The target was a bacterial ligand-binding protein with an SRPBCC domain. Its site was a largely hydrophobic surface where a helical stretch rich in aromatic residues met neighbouring loops and a strand.

Target sequence: MTTIYLETLIKADIHKVFDLARDIDLHQKSTSKTNEKAIAGRTSGLIEEGETVTWRARHLGVNQTLTTKIISMEKPSQFTDVMLKGAFKSMKHQHIFKQKNGSTVMIDIFEFESPLGWVGKLFNHFFLKDYMKKFLLQRNQLIREIAENHTIINI

Starting minibinder, 87 residues: SNEEFLREIDEKMGEYLPKFLKVTKEYIEAKKSGKPLSDEEIFEYARRGAKPFVIMEKANEWKQAFLKTGKIPKNAKIDELEKVENQ

Structure prediction before any mutation:
């Protein structure tokens, strides 16, 4: 089991940050480098508890799909998604939001396992963890920029 | 045949495991040099490691599907495993 823990301080209201973090349209616009597309399930708008989305994207030179489901949501403080189908053996992503003096602390706890036993542990340890951390940091930076009224995404 | 399919899967796993381990060792040695790796170098090592890993992963996925259902997965063409839409 590999765990990535991130905290991001965002100078914006908790409800705005929460909705940006679950916005399917924003996610597609924000990941143009990986060409990520929602191809099944909830393909636009704000994802809700019990809904699924299937993403197709290019990571590390490989096209992949990932289907996730929102298994819990308490607005505006948290939502959690898990992988139903994809390249991981398992994946769970907890999104936690705490208000702090007019700002929001957005916490990401991203847990994953790769298949192939010991070989998968090597892949995660040496290659995938750092790649996934950078990917999440870039996503979080974009959420912060938009939440703080710094718009850099164009269609 | 079923036996040939499973044999070819196992052969592909044996072919790509050493390739994956070689990239992993090269990366470890590069980090030990004490000279910082650029972001581009780190990404390239990861890309080189991902290719053999994904090939083995796909091969294993087909094997597990066969073991569960008794049927060779539809469109499971061993000779196309190496066509994992890479750069």
């Amino acid at each position: 089991m590999t765990t990535i823990y991130l905290e991001t301080l965002i100078k914006a209201d908790i409800h705005k940050v929460f909705d940006l973090a679950r916005d399917i349209d924003l996610h597609q616009k924000s990941t143009s480098k990986t060409n990520e597309k929602a191809i099944a399930g909830r393909t636009s708008g704000l994802i809700e508890e019990g809904e699924t989305v299937t993403w197709r994207a290019r990571h590390l030179g490989v096209n992949q799909t990932l289907t996730t489901k929102i298994i819990s949501m308490e607005k505006p403080s948290q939502f959690t998604d898990v992988m139903l189908k994809g390249a991981f053996k398992s994946m769970k992503h907890q999104h936690i939001f705490k208000q702090k003096n007019g700002s929001t602390v957005m916490i990401d706890i991203f847990e994953f396992e790769s298949p192939l036993g010991w070989v998968g542990k090597l892949f995660n340890h040496f290659f995938l963890k750092d790649y996934m951390k950078k990917f999440l940091l870039q996503r979080n930076q974009l959420i912060r920029e938009i939440a703080e009224n710094h718009t850099i995404i164009n269609i | 045949s079923n036996e040939e399919f499973l044999r070819e899967i196992d052969e592909k796993m044996g072919e790509y495991l050493p390739k994956f381990l070689k990239v992993t060792k090269e990366y470890i040695e590069a980090k030990k040099s004490g000279k910082p790796l650029s972001d581009e170098e780190i990404f390239e090592y990861a890309r080189r490691g991902a290719k053999p890993f994904v090939i083995m992963e796909k091969a294993n996925e087909w094997k597990q599907a066969f073991l569960k259902t008794g049927k060779i997965p539809k469109n499971a063409k061993i000779d196309e495993l190496e066509k994992v839409e890479n750069q």

Binder helix 1 initially lay against target Val119, Leu122, Phe123, Phe126 and Phe127. Helix 2 ran from target Lys134 past Leu60 to Pro115 and Leu116, and the end of helix 3 reached target Arg58, Gly61 and Asn63. All structures and outcomes described here were computed, and none was measured. Each step edited the best design so far, the incumbent, and was compared with it.

Step 1 made the edit Glu85→Asp in binder helix 3, and the design ranked better. Glutamate had hydrogen-bonded to target Asn63 and, through its own backbone, to Arg58. Aspartate, with the same charge on a shorter side chain, only grazed those residues and Gly61. These looser contacts did not explain the gain. The Asp85 variant became the incumbent.

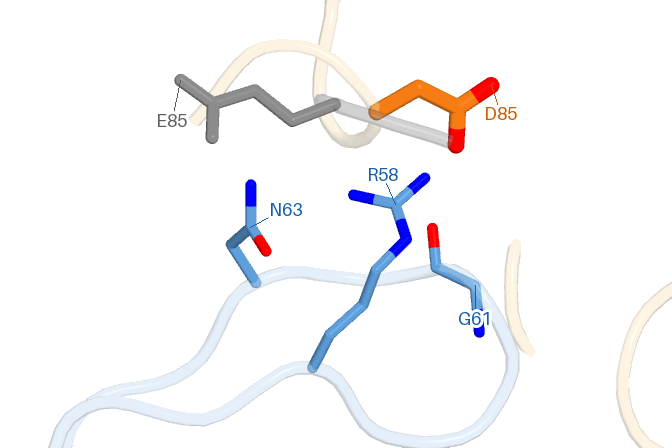
Binder Glu85→Asp beside target Arg58, Gly61 and Asn63, with the old side chain in gray, the new one in orange and target residues in blue. These views use one predicted model apiece and draw its polar contacts as dashes; a bond that most other predictions lack is treated as absent in the text.

In step 2, Phe53→Asn in helix 2 gave a far poorer predicted binder. The phenyl ring had nestled among target Ser114, Leu116, Val119, Gly120 and Phe123, whereas the variant could not be placed reliably on the target. A small polar amide was probably unable to cover this mostly nonpolar patch. Phe53 was retained.

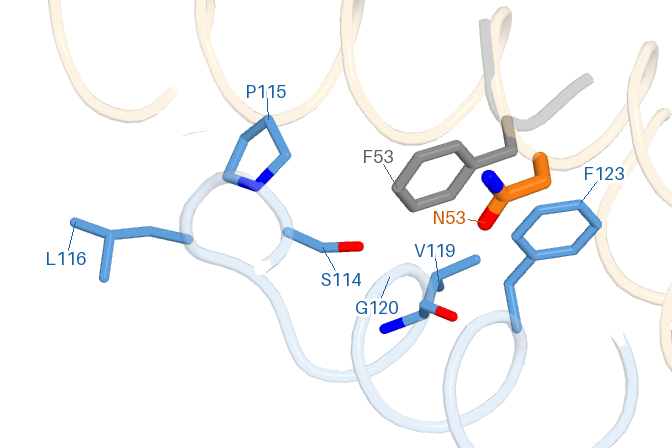
Binder Phe53→Asn with target Ser114, Pro115, Leu116, Val119, Gly120 and Phe123.

Step 3 introduced Ala50→Lys in helix 2, and predicted affinity decreased sharply. Alanine had rested against target Leu60 and Phe123. Lysine kept both, reached Val62 and hydrogen-bonded to Gln64, while binder Glu57 lost contact with target Ala87. The cost of fitting a long, charged chain into a close hydrophobic space may have outweighed the added contacts, and the edit was dropped.

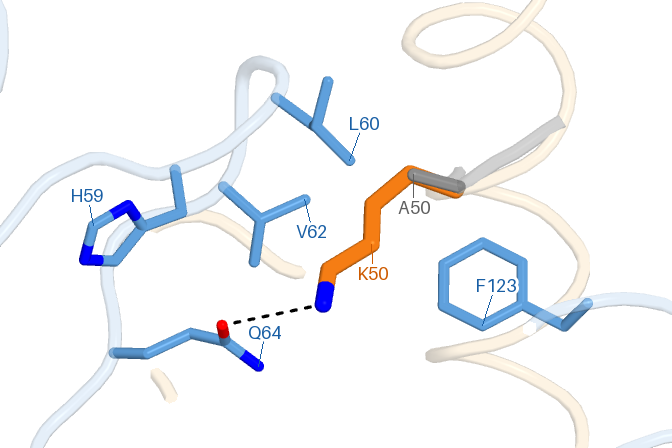
Binder Ala50→Lys among target His59, Leu60, Val62, Gln64 and Phe123.

With Leu17→Ile in helix 1, step 4 ranked worse. Leucine had leaned on target Val119, but isoleucine merely brushed Trp118. As the two side chains are equal in size and similarly hydrophobic, shape was the likely cause, with branching nearer the backbone directing the bulk away from Val119. Leucine stayed.

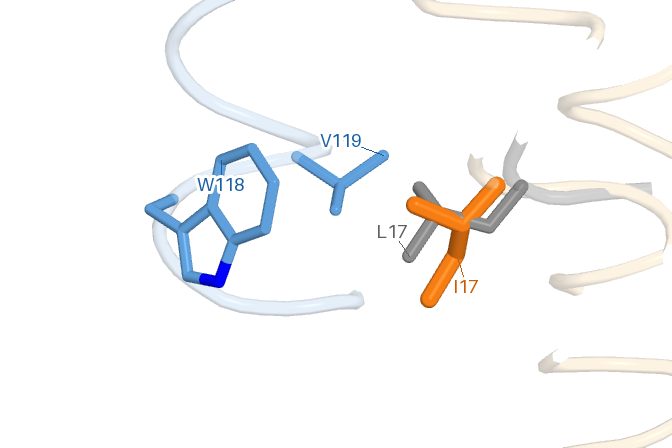
Binder Leu17→Ile near target Trp118 and Val119.

Step 5 combined Ala46→Trp and Asn60→Lys in helix 2 with Asp85→Glu, and the modelled interface deteriorated severely. In the incumbent, Ala46 had touched target Leu60 and Phe127, Asn60 had met Leu116, and Asp85 had made only glancing contacts. The variant had no dependable binding mode and was discarded. Crowding by an indole in place of a methyl group was plausible, although the step did not isolate that edit.

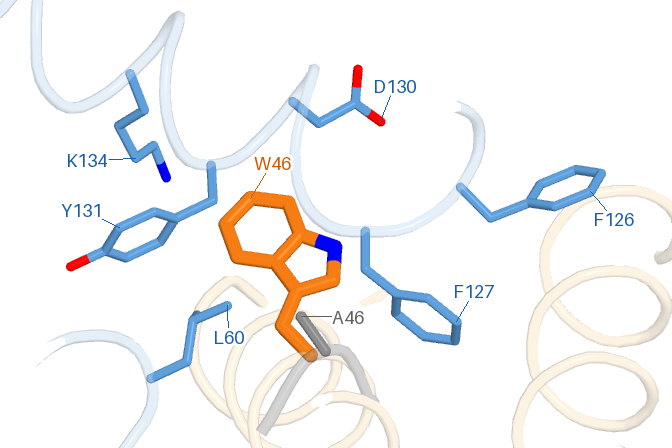
Binder Ala46→Trp with target Leu60, Phe126, Phe127, Asp130, Tyr131 and Lys134.

The step 6 variant carried Phe20→Tyr in helix 1 with Phe43→Asn and Phe53→Tyr in helix 2, and was predicted to bind far worse. Binder Phe20 had covered target Val119, Leu122, Phe123 and Phe127, Phe43 had contacted Leu60 and Tyr131, and Phe53 had occupied the patch around Gly120. No trustworthy arrangement of the complex emerged afterwards. Adding hydroxyls to nonpolar surfaces and removing a ring could each have contributed, and all three phenylalanines were kept.

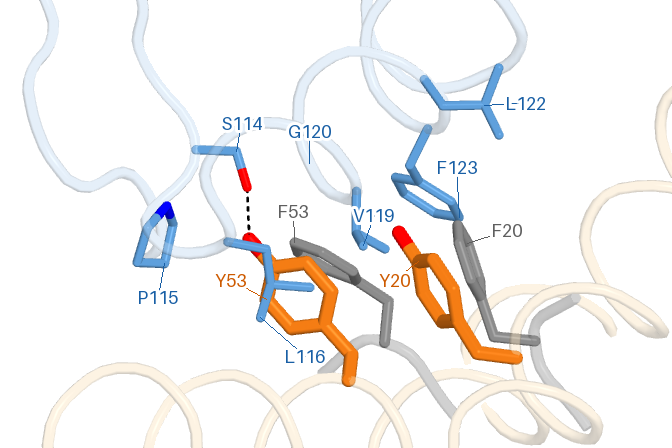
Binder Phe53→Tyr and Phe20→Tyr with target residues including Leu116, Val119, Leu122 and Phe123.

Step 7 tested Tyr27→Met in helix 1, which ranked far worse. Methionine still touched target Phe126 and Phe127, as tyrosine had, and binder Val23 gained a contact with Phe127, so the contacts alone did not account for the loss. A flat, rigid ring may have fitted these aromatic partners better than a flexible thioether. The incumbent was unchanged.

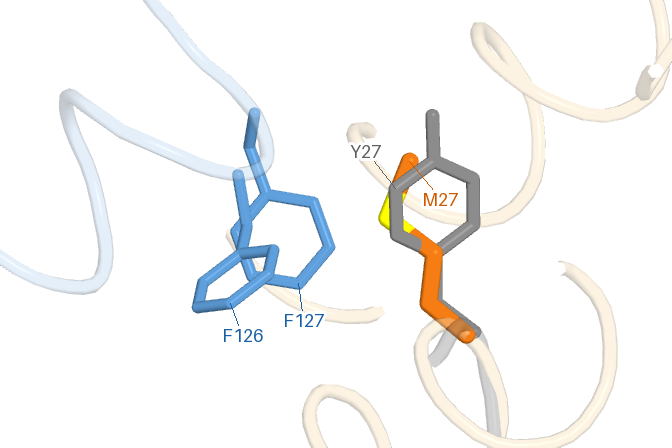
Binder Tyr27→Met against target Phe126 and Phe127.

In step 8, Leu17→Ala in helix 1 accompanied Phe53→Tyr and Glu57→Asp in helix 2, and predicted affinity decreased greatly. Ala17 lost target Val119 and found no lasting partner. Tyr53 kept most of the phenylalanine's contacts, giving up Ser114 and hydrogen-bonding to the backbone of target Pro115. Asp57 retained Pro115 but no longer reached Ala87. The shortened side chains, the added hydroxyl or both may have been responsible, and none was adopted.

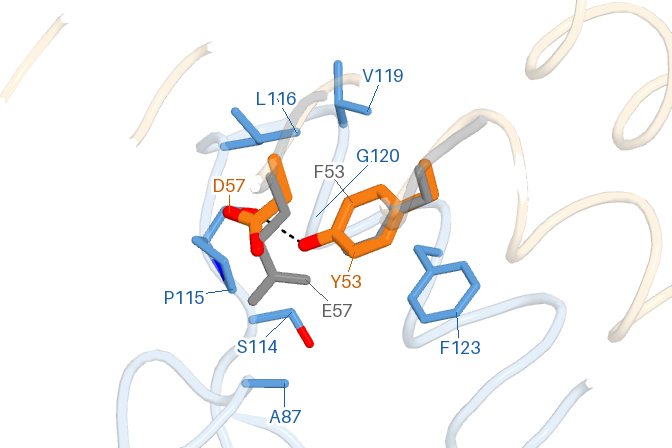
Binder Phe53→Tyr and Glu57→Asp with target residues including Ala87, Ser114, Pro115 and Phe123.

Val54→Ala, made in helix 2 at step 9, yielded a poorer predicted binder. Both side chains contacted target Val62. The smaller one presumably buried less of that residue's nonpolar surface even though the contact persisted, and valine remained in place.

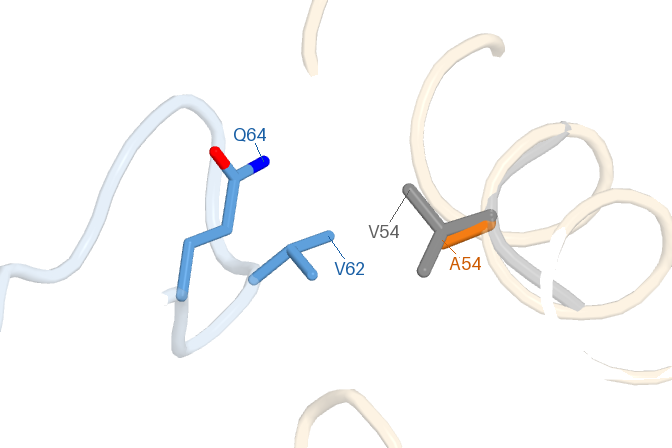
Binder Val54→Ala beside target Val62 and Gln64.

Step 10 brought together Leu17→Gly, Tyr27→Phe and Ala50→Leu, and the design ranked far worse. The original residues had engaged target Val119, the Phe126–Phe127 pair, and Leu60 with Phe123, respectively. The variant's position on the target was uncertain, and it was set aside. Glycine removed a side chain and may have loosened helix 1, while leucine may have crowded the interface, but neither effect could be separated from the loss of the tyrosine hydroxyl.

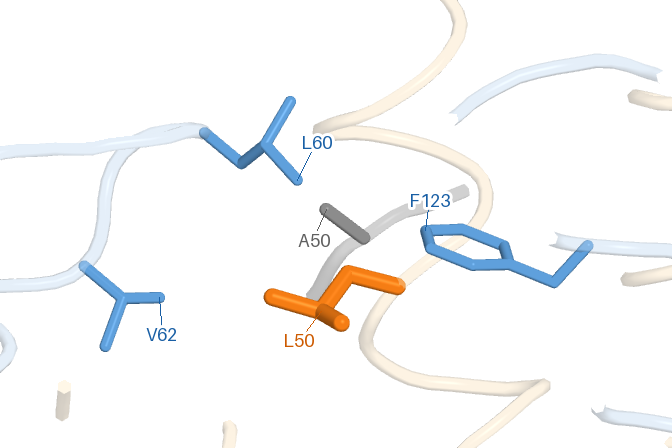
Binder Ala50→Leu with target Leu60, Val62 and Phe123.

Step 11 introduced Gly49→Ala in helix 2, and the modelled interface improved. Glycine had only skimmed target Phe123 and Phe127, whereas the new methyl group sat against Phe127, a contact that binder Phe20 gave up. Alanine probably filled a small hydrophobic gap, and its greater helix propensity may also have helped. The new incumbent carried Ala49 and Asp85.

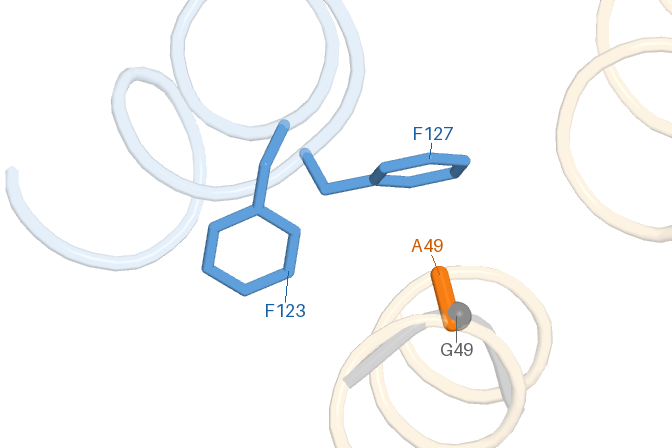
Binder Gly49→Ala next to target Phe123 and Phe127.

In step 12, Val84→Ile in helix 3 left predicted affinity about the same. In the incumbent, valine had lain against target Val62 and shared a main-chain hydrogen bond with Asn63, while isoleucine made only faint contact with either. This suggested that the precise fit at this edge mattered little. The edit was not carried into the next step.

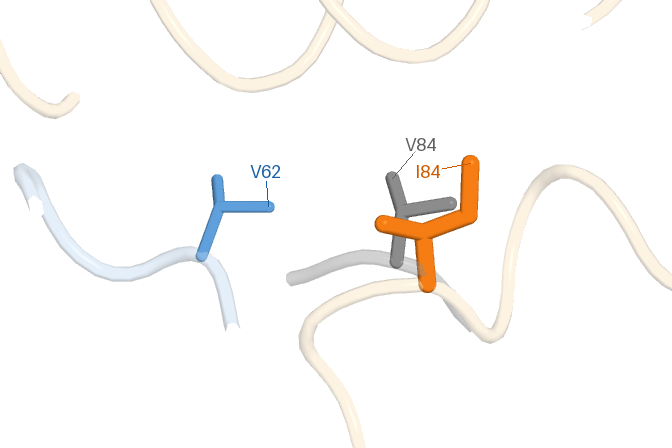
Binder Val84→Ile beside target Val62.

Step 13 joined Phe20→Met and Thr24→Tyr in helix 1 with Val84→Arg, producing a much poorer predicted binder. Met20 kept target Val119 but lost Leu122 and Phe123. Tyr24 preserved threonine's contacts with Phe126 and Phe127, extended to Leu122 and Phe123, and hydrogen-bonded to the backbone of Val119 and Phe123. Arg84 had no persistent partner. Elsewhere, binder Tyr45 and Met56 gained target Phe127 and Leu116, respectively, while binder Ala50 lost Phe123 and Phe53 lost Val119. The pattern suggested a shift of the helices that no single edit could be blamed for, and the incumbent stood.

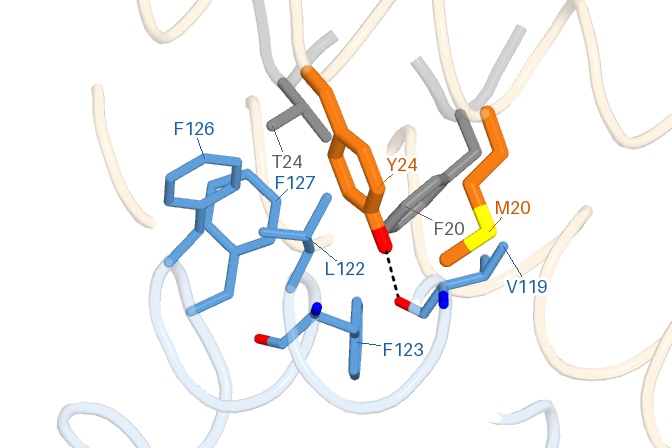
Binder Thr24→Tyr and Phe20→Met with target Val119, Leu122, Phe123, Phe126 and Phe127.

After Met13→Gly in helix 1 and Phe43→Val and Ala49→Val in helix 2, the modelled interface deteriorated markedly at step 14. Gly13 lost methionine's light touch on target Leu116. Phe43, which in this incumbent had lain along target Asp130, Tyr131 and Lys134, gave way to a valine that scarcely reached Leu60 and Lys134. Val49 contacted Phe123 as well as Phe127, but binder Ala50 and Glu57 parted from target Phe123 and Ala87, respectively. Ring loss, crowding and weaker helices were all possible causes, and the variant was rejected.

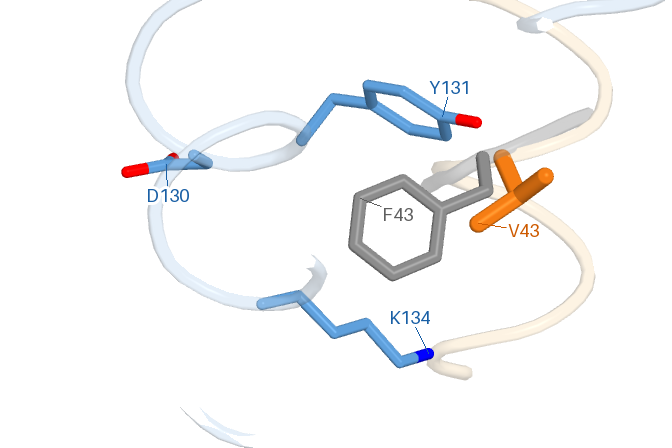
Binder Phe43→Val with target Asp130, Tyr131 and Lys134.

Step 15 placed Gln87→Leu at the binder's C-terminus, and the ranking was essentially unchanged. Glutamine had grazed target Asn63, and leucine was similarly marginal against Val62 and Asn63. A hydrophobic side chain apparently offered little where it was hardly buried. Gln87 was kept.

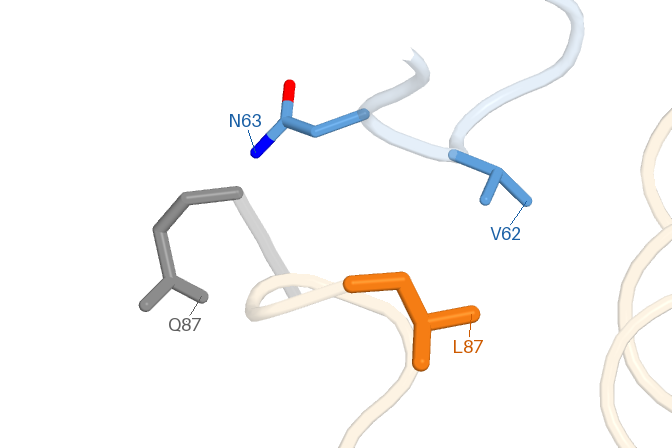
Binder Gln87→Leu near target Val62 and Asn63, with the earlier binder superimposed on the new pose.

The step 16 variant combined Arg47→Ser in helix 2 with Val84→Ile and Asp85→Glu, and was predicted to bind better. Serine kept arginine's contact with target Leu60 and added a hydrogen bond to its backbone. Ile84 rested on Val62 without valine's main-chain bond to Asn63, and Glu85 lost aspartate's slight contacts with Gly61 and Val62. Binder Lys51 now met target Gly61, and binder Gln87 settled against Asn63, hydrogen-bonding to its backbone. Serine may have let helix 2 approach the target loop more closely. Ile84 alone had been neutral and Glu85 had earlier ranked below aspartate, but serine was never tested alone, so the gain belonged to the combination. All three edits entered the incumbent.

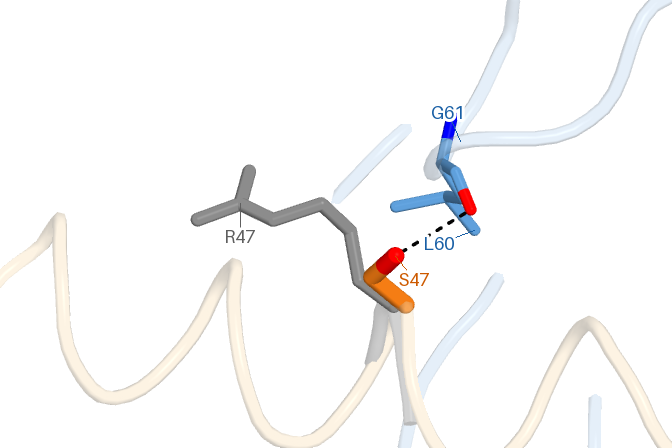
Binder Arg47→Ser beside target Leu60 and Gly61.

Step 17 made the edit Ala49→Lys, and predicted affinity decreased steeply. Alanine had fitted against target Phe127, whereas the lysine variant adopted no well-defined position on the target. A space suited to a methyl group probably could not accept a long, charged side chain, and Ala49 was retained.

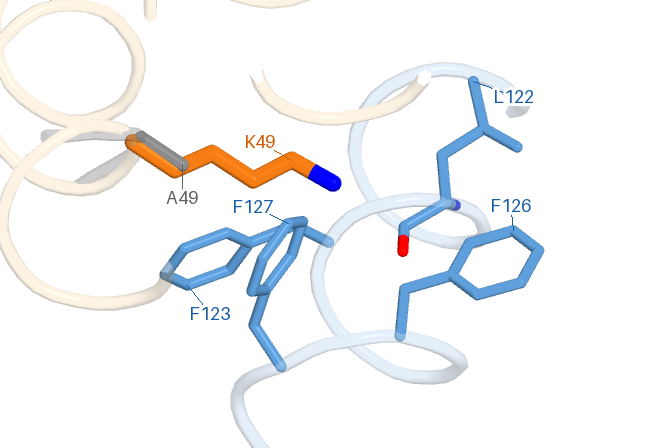
Binder Ala49→Lys with target Leu122, Phe123, Phe126 and Phe127.

The best design overall was that of step 16, which ranked far better than the start and had a confidently predicted interface. It differed from the start by Arg47→Ser, Gly49→Ala and Val84→Ile, position 85 having returned to glutamate.

Final sequence: SNEEFLREIDEKMGEYLPKFLKVTKEYIEAKKSGKPLSDEEIFEYASRAAKPFVIMEKANEWKQAFLKTGKIPKNAKIDELEKIENQ

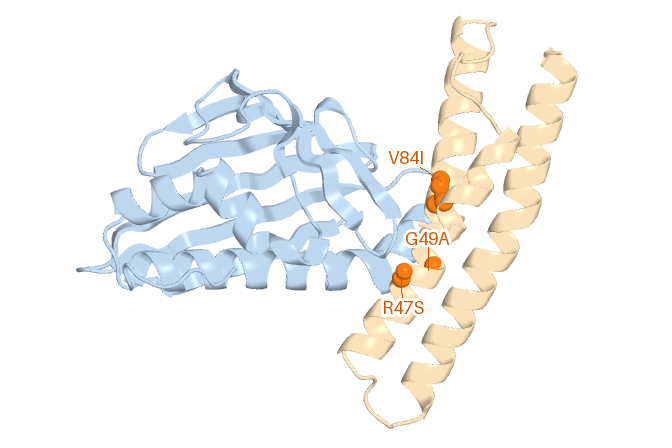
The whole final complex, with the target in pale blue, the binder in pale orange and side chains that differ from the start as orange spheres.

Taken together, the predictions favored a binder face of large hydrophobic side chains around a cluster of small ones. Single edits supported aromatic Phe53 for the patch between target Leu116 and Phe123, aromatic Tyr27 for target Phe126 and Phe127, Leu17 for target Val119, and Val54 for target Val62. Binder Phe20 and Phe43 also appeared to carry the interface, although they were changed only alongside other residues. Where helix 2 passed target Leu60, Phe123 and Phe127, alanine was preferred at positions 49 and 50 and, less certainly, at 46.

At the rim, the best model had a small hydrogen-bonding serine at position 47, Glu57 reaching target Ala87 and Pro115, and an untested salt bridge from binder Asp39 to target Lys134. Binder positions 84, 85 and 87 tolerated some variation. The predictions argued against lysine or bulky residues in the alanine cluster, against trimming or reshaping the aliphatic contacts, and against exchanging the aromatic rings for small or flexible side chains, and new hydrogen bonds did not rescue variants that disturbed this hydrophobic core.